How can a small helical protein hold on to a surface where greasy and polar chemistry sit side by side? That was the problem posed by this site on a polyprenyl synthetase family protein from Alphaproteobacteria. The site is mostly helical, with nonpolar residues interspersed among polar and charged ones. Covering nonpolar surface is generally favorable, whereas a polar group that loses its water needs a new partner.

The target sequence: MVAERSEEDCKALSSFGYNIGIAFQLVDDVLDYSARQTTLGKTVGDDFRDGKITLPTVLAFSAADGDEKAFWRRTLEDQEQKKGDFRRALGLLEKSGALTATLERAREYGSRARSSLEAFPNSDIKSSLLEAIDFAIYRSY

The starting design, a minibinder of 65 residues: SVREWFLEGKEIMRRERLSDEEARRLIDELLRSTEEPVRAIMIAAGIYASLLERELRRDAARRLQ

The predicted pose of the binder on its target:
């Protein structure tokens, strides 16, 4: 058994875990709406159909006019979905640029995760964590 | 793999129905362990992701009201 980490090391690793966890999640949220998710053996739109509120829908709601805000409330808050609602949701996400903005946000969290590791000396552990950041951001290939 | 460990953290949150405080305590335990450190850190990352989802849901509920 190796010794426990210092408080300073735990604080840095906590910062890393927080930021990479958010980056992973934001990319997952984008991929749930992407047509490319069908190549992963999973139907797109599970988050929408489940009424999950994620950053893409928060951003689209913020950019929405009154009629569009009512659409988001009906489909996500009230969970009263109709045929064609997912297609309309995709159109609103595209119009607002929410998916691209979410990916940009994920890259920012990836950068913060990398900075959290800056004080650690080079090691196989540090290298693996840095590779995890790249994997979190560039999973679509 | 890193993705599997991340998903493991999210699954712990879903399966165990951990409170925010229980989740933070588990993160602290994971980050203090040096056994399989990359795995422990990525599990913690998954737990953090689930906590974010909860916070986004709470914040969005206030805005939609």
């Amino acid at each position: 058994m190796v010794a426990e980490r210092s408080e300073e090391d735990c604080k840095a690793l906590s910062s890393f875990g927080y930021n990479i966890g958010i980056a992973f999640q934001l990319v997952d949220d984008v991929l749930d709406y992407s047509a490319r998710q069908t190549t992963l053996g999973k139907t797109v739109g599970d988050d929408f159909r489940d009424g999950k509120i994620t950053l893409p829908t928060v951003l689209a709601f913020s950019a929405a006019d009154g009629d569009e805000k009512a659409f988001w409330r009906r489909t996500l808050e009230d969970q009263e979905q109709k045929k064609g609602d997912f297609r309309r949701a995709l159109g609103l996400l595209e119009k607002s640029g929410a998916l691209t903005a979410t990916l940009e946000r994920a890259r920012e969290y990836g950068s913060r995760a990398r900075s959290s590791l800056e004080a650690f000396p080079n090691s196989d552990i540090k290298s693996s964590l840095l590779e995890a950041i790249d994997f979190a951001i560039y999973r679509s290939y | 793999s890193v993705r599997e460990w991340f998903l493991e953290g999210k699954e712990i949150m879903r399966r165990e129905r951990l409170s925010d405080e229980e989740a933070r305590r588990l993160i602290d335990e994971l980050l203090r362990s040096t056994e399989e450190p990359v795995r422990a850190i990525m599990i913690a990352a998954g737990i953090y992701a689930s906590l974010l989802e909860r916070e986004l849901r709470r914040d969005a509920a206030r805005r939609l009201q």

All structures and binding effects described here were predicted by computer, and none was measured.

In the starting model, the binder's first helix lay by target residues F24, Q25, D28 and F135, and its second helix met target E7, L13 and S14. Its long third helix ran from target I125, along the helix bearing G17 and G21, to F61 and E77. Each variant was made from the running best, initially this design, and compared with it.

In the presence of I47->V/D59->N, predicted binding appeared diminished. Both positions lay in the binder's third helix, and neither had a consistent partner on the target before or after. Farther along, binder L64 traded its contact with target E77 for one with I53. These contacts did not clearly explain the decline, and neither substitution could be blamed alone. The starting design remained the running best.

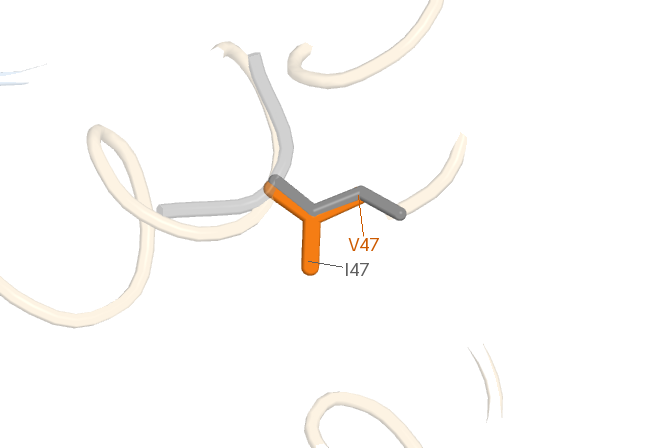
I47->V, with the old side chain in gray and the new in orange; target residues, blue in the close-ups, are here too distant to be drawn. Only one of the repeated predictions is pictured each time, with dashes for its possible hydrogen bonds; only those that persist from model to model count as bonds in the text.

Predicted affinity after F6->W improved greatly. In the first helix, phenylalanine had rested against target G21 and F24. Tryptophan kept the F24 contact, extended over Q25 and D28, and formed a hydrogen bond to the backbone of G21. Binder R3 also came to lie against F24. Tryptophan offers a broader ring system and an NH donor that phenylalanine lacks, which probably suited a patch combining an aromatic side chain with accessible backbone. This variant became the running best.

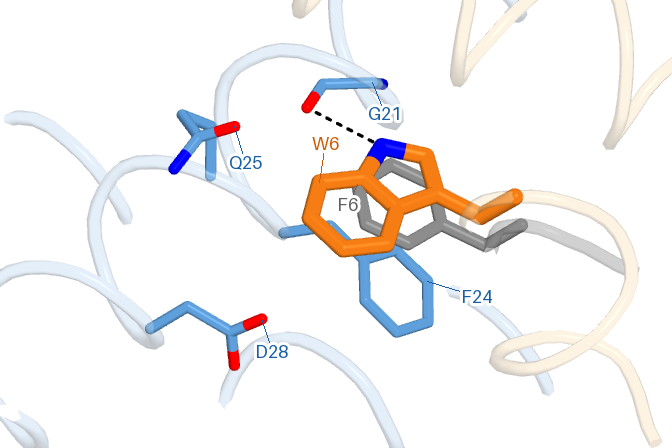
F6->W with target residues G21, F24, Q25 and D28.

For the A49->R variant, expected binding was far weaker than the running best's. This third-helix alanine had only grazed target G21 and Q25, while arginine pressed against both and hydrogen-bonded to Q25. However, binder W6 lost its bond to G21, binder K10 its bond to Q25, and binder R3 its contact with F24. The long side chain seemed to have crowded its neighbors, so it pays to read a new contact alongside what it displaces.

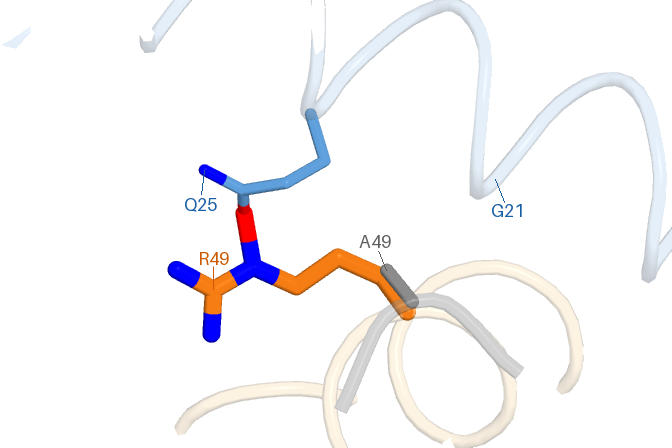
A49->R beside target G21 and Q25.

The R3->W/M42->S variant was predicted to bind the target much worse. In the first helix, R3 had formed a salt bridge with target D28 and leaned on F24 and F135; in the third, M42 had covered target I20 and F24. The variant could not be placed reliably on the target, so its new contacts were unknown. Losing a salt bridge and nonpolar packing together was a plausible cause, but the two effects could not be separated.

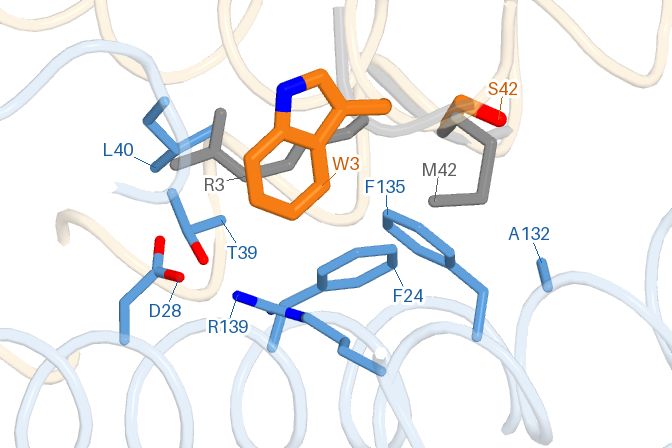
R3->W/M42->S with target residues including F24, D28, A132, F135 and R139.

With P37->N, the modelled binder bound less readily. Proline, near the start of the third helix, had sat against target I125. Asparagine found no lasting contact, and the neighboring binder residue V38 lost touch with target S128. A polar amide was probably a poor match for the hydrocarbon side chain of isoleucine, and proline stayed.

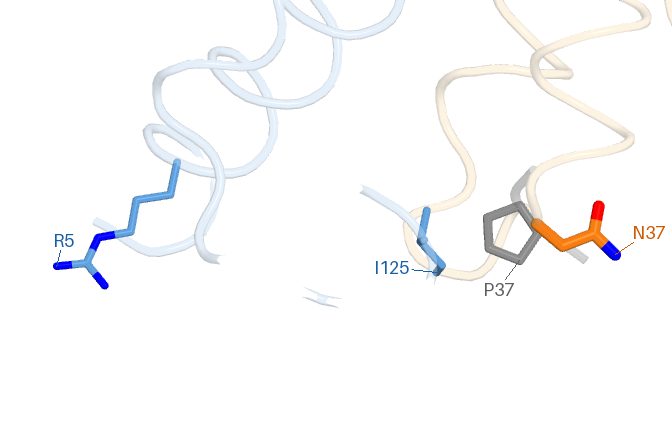
P37->N with target R5 and I125.

In the presence of Y48->M, computed binding appeared sharply diminished. Midway along the third helix, tyrosine had lain over target G17 and Y18 and hydrogen-bonded to S14. Methionine touched the same residues without making that bond. The hydrogen bonds from binder W6, S33 and E53 to target G21, R5 and Q25, respectively, also disappeared. Gains such as a salt bridge from binder E53 to target K52 did not compensate. The flat, hydroxyl-tipped ring may have helped seat the whole binder.

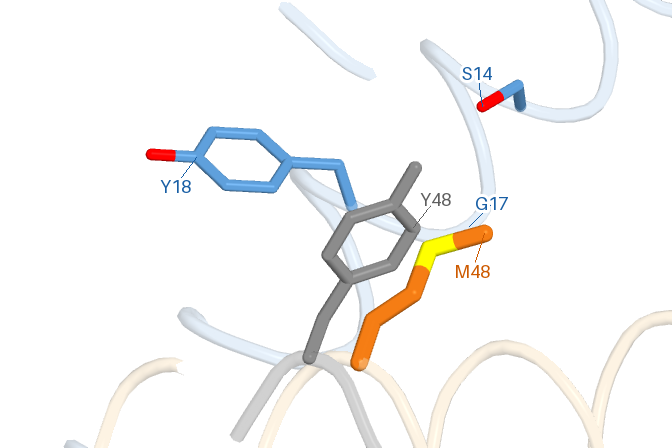
Y48->M with target S14, G17 and Y18.

Predicted affinity after M42->Y was greatly reduced. Tyrosine retained methionine's contacts with target I20 and F24 and added F16 and A132. Meanwhile, the first helix suffered: binder V2 came off target A132, and binder R3 came off F24 and F135. Methionine can bend to fit a hydrophobic hollow, whereas the rigid ring probably took space that the first helix needed. The running best kept M42.

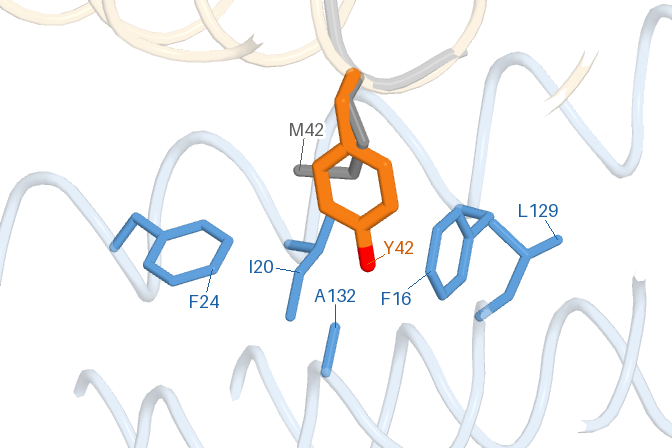
M42->Y among target F16, I20, F24, L129 and A132.

For the Y48->T variant, binding was expected to be much weaker than the running best's. The short threonine reached only target Y18, giving up G17 and the hydrogen bond to S14. As with methionine, binder E53 paired with target K52, while the bonds from binder W6 to G21 and from E53 to Q25 were lost. A hydroxyl alone was apparently insufficient without tyrosine's reach and broad surface.

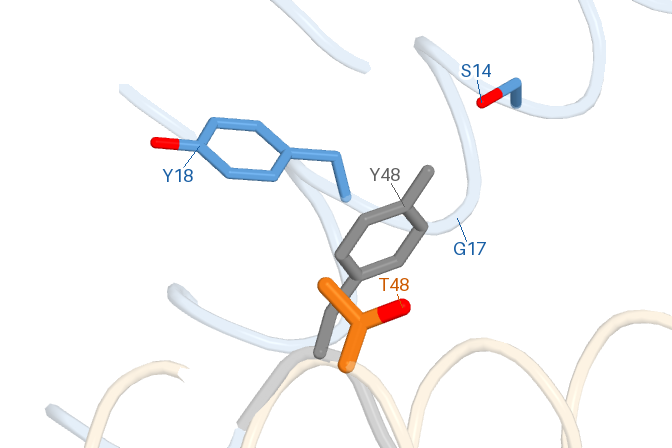
Y48->T beside target S14, G17 and Y18.

The L31->F variant was computed to bind far worse. In the second helix, phenylalanine lay against target L13 and S14 just as leucine had, and its backbone gained a hydrogen bond to target R5. Binder S33 lost its own backbone bond to R5, and binder R32 lost contact with target C10. The ring may have shifted this end of the helix, though such modest changes did not fully explain so large a drop.

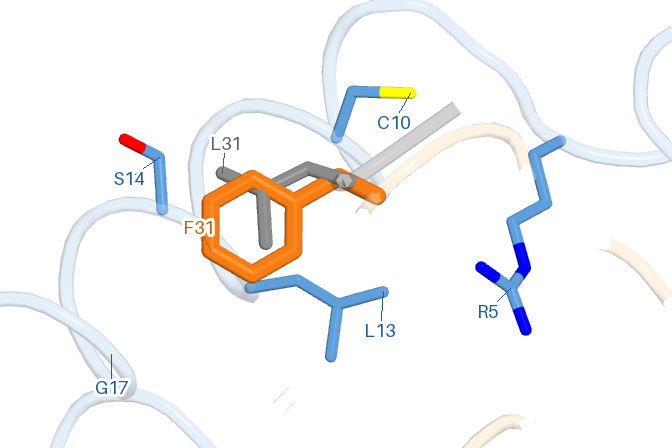
L31->F with target R5, C10, L13, S14 and G17.

Carrying R3->Y/R63->L, the binder was predicted to bind more readily. Arginine at position 3 had paired with target D28, but also held a positive charge near target R139. Tyrosine kept the packing against F24 and F135, hydrogen-bonded to D28 and removed that likely repulsion. In the third helix, R63 had only brushed target V58, F61 and R73, and leucine still brushed V58 and F61. Position 3 offered the readier explanation, but neither substitution was tested alone. Both were carried forward in the new running best.

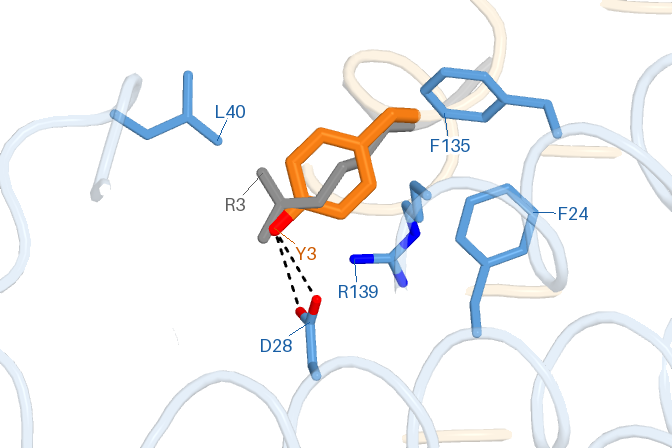
R3->Y with target F24, D28, L40, F135 and R139.

In the presence of R57->G, modelled binding appeared essentially unaffected. This third-helix arginine had made only glancing contact with target G51, K52 and I53, and glycine made none that persisted. The side chain probably contributed little on balance, lying as it did near a positively charged lysine. The substitution was not kept.

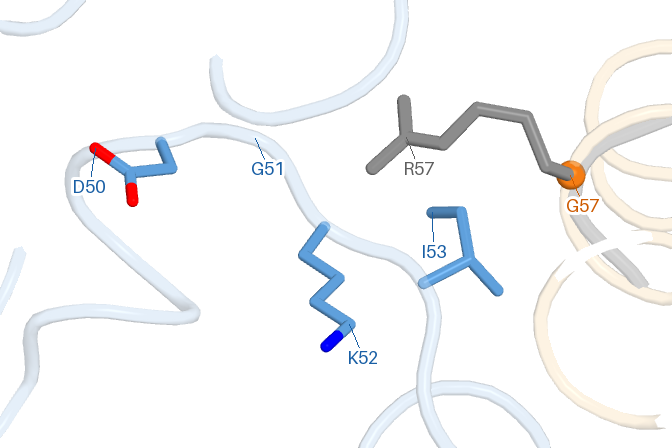
R57->G near target D50, G51, K52 and I53.

Computed affinity after L52->Y improved. From the third helix, leucine had contacted target I22; tyrosine held that contact and also reached Q25 and L26. No new hydrogen bond appeared, so broader packing was the likely benefit. Here a larger side chain apparently found room without costing its neighbors any contacts. This variant became the running best.

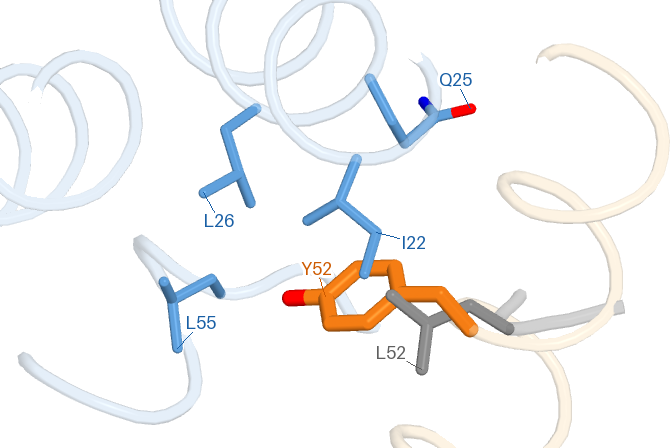
L52->Y with target I22, Q25, L26 and L55.

For the A45->Q variant, expected binding fell far below the running best's. Alanine in the third helix had sat against target G17, and glutamine spread onto I20 and G21 as well. Binder V38, M42 and A49 then lost their respective contacts with target L129, I20 and G21. Because glycine has no side chain, it lets another helix approach closely, and glutamine probably acted as a wedge between the two.

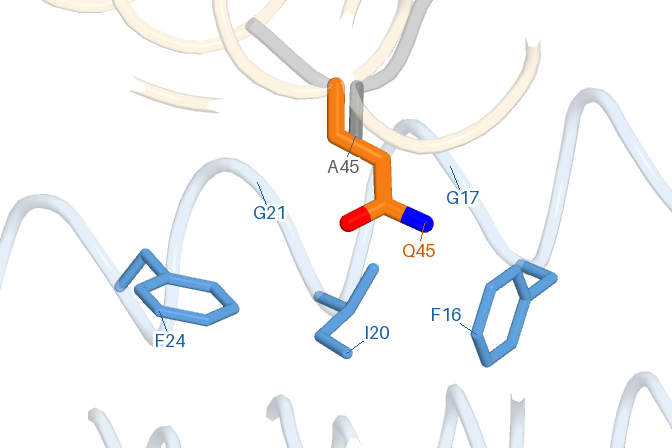
A45->Q with target F16, G17, I20, G21 and F24.

The P37->I variant was predicted to bind about the same. Isoleucine preserved the contact with target I125 and added one with R5. Set beside the decline with asparagine, this suggested that a nonpolar surface against I125 mattered more than proline's particular backbone geometry. The running best retained proline.

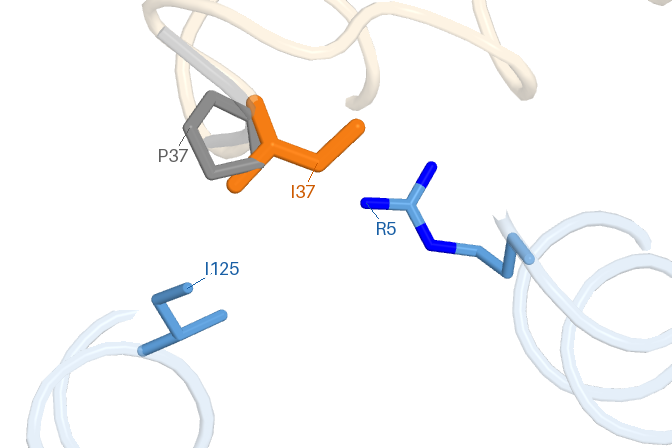
P37->I beside target R5 and I125.

With K10->R, the modelled binder bound much as before. From the first helix, either side chain donated a hydrogen bond to target Q25, although with arginine present binder Y52 no longer touched Q25. The two long, basic residues seemed roughly interchangeable here, and lysine was retained.

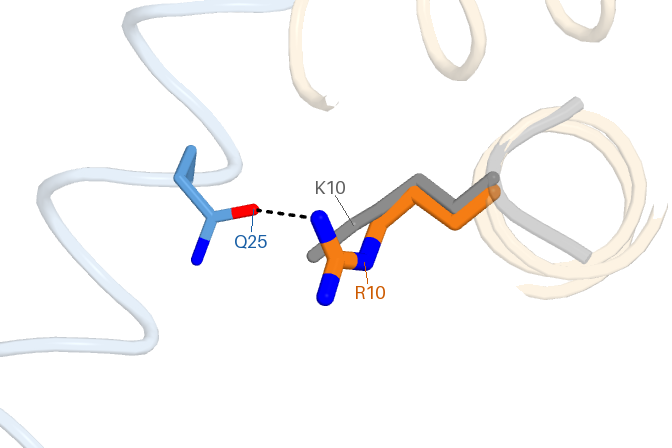
K10->R with target Q25.

In the presence of A49->L, predicted binding appeared severely diminished. Alanine had rested on target G21, and leucine touched both G21 and Q25. Binder Y52 was drawn away from target Q25 and L26, and binder E53 lost its packing against Q25. Since a nonpolar residue had now fared badly where charged arginine also had, size was the likelier shared cause.

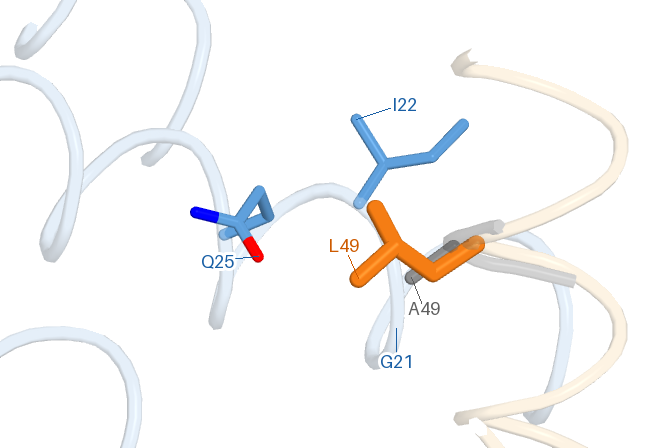
A49->L with target G21, I22 and Q25.

Predicted affinity after L64->R was about unchanged. At the end of the third helix, leucine had contacted target F61 and E77, with a backbone hydrogen bond to R73. Arginine kept F61 and formed a salt bridge with E77. The R73 bond disappeared, however, as did the contacts of binder A60 with target I53 and binder L63 with F61. Gains and losses may have cancelled, and leucine stayed.

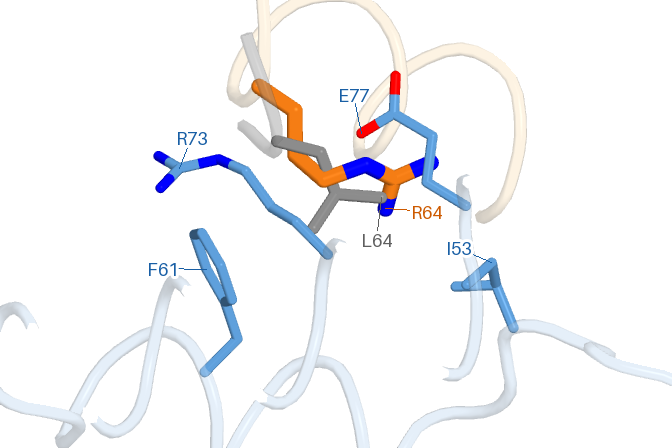
L64->R with target I53, F61, R73 and E77.

For the Y48->R/A49->T variant, expected binding was much weaker than the running best's. Arginine kept only target Y18, abandoning S14 and G17. Threonine touched target G21 and Q25 and hydrogen-bonded to the G21 backbone, while binder W6 exchanged its own bond there for simple packing. Binder V38 and Y52 also lost target L129 and Q25, respectively. The result agreed with the earlier substitutions at both positions, though it could not be assigned to either one.

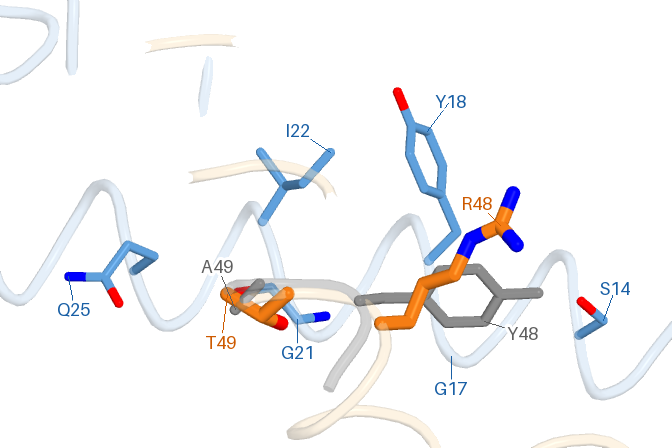
Y48->R/A49->T with target S14, G17, Y18, G21, I22 and Q25.

The best design overall therefore carried R3->Y/F6->W/L52->Y/R63->L. It was predicted to bind far better than the starting design, and its interface was modelled with confidence.

Its sequence: SVYEWWLEGKEIMRRERLSDEEARRLIDELLRSTEEPVRAIMIAAGIYASLYERELRRDAARLLQ

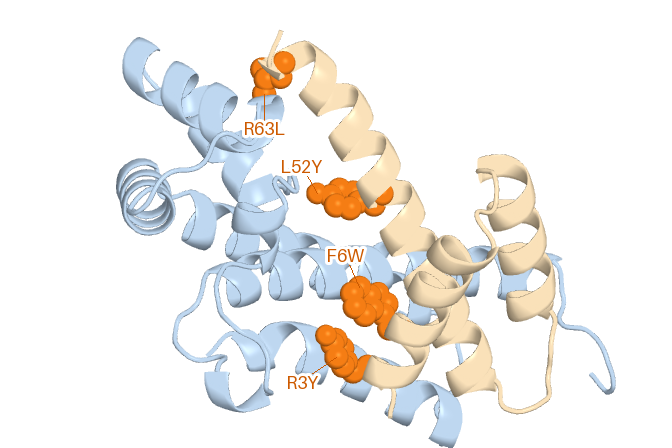
The whole final complex, with the target in pale blue, the binder in pale orange and the side chains that differ from the start as orange spheres.

Taken together, the predictions favored a close fit against the target helix running from S14 to D28, with small residues facing its glycines and aromatic residues around them. Binder positions 45 and 49, opposite target G17 and G21, did best as alanine. Position 6 favored tryptophan, which covered target F24 and bonded to the G21 backbone. Position 48 favored tyrosine, spanning target S14, G17 and Y18, as did position 52, over I22, Q25 and L26. Tyrosine at position 3 offered a neutral partner for target D28 beside R139, although its predicted benefit was seen only together with binder L63.

Around that center, the models preferred flexible methionine at binder position 42, leucine at 31 and a nonpolar residue at 37. Position 10 accepted lysine or arginine as a donor to target Q25, and positions 57 and 64 tolerated the substitutions tried. The predictions argued against extra bulk at 45 or 49, aromatic rings at 31 or 42, a polar amide at 37 and removal of the tyrosine at 48. More generally, they favored larger side chains where these added contacts without displacing their neighbors from the target.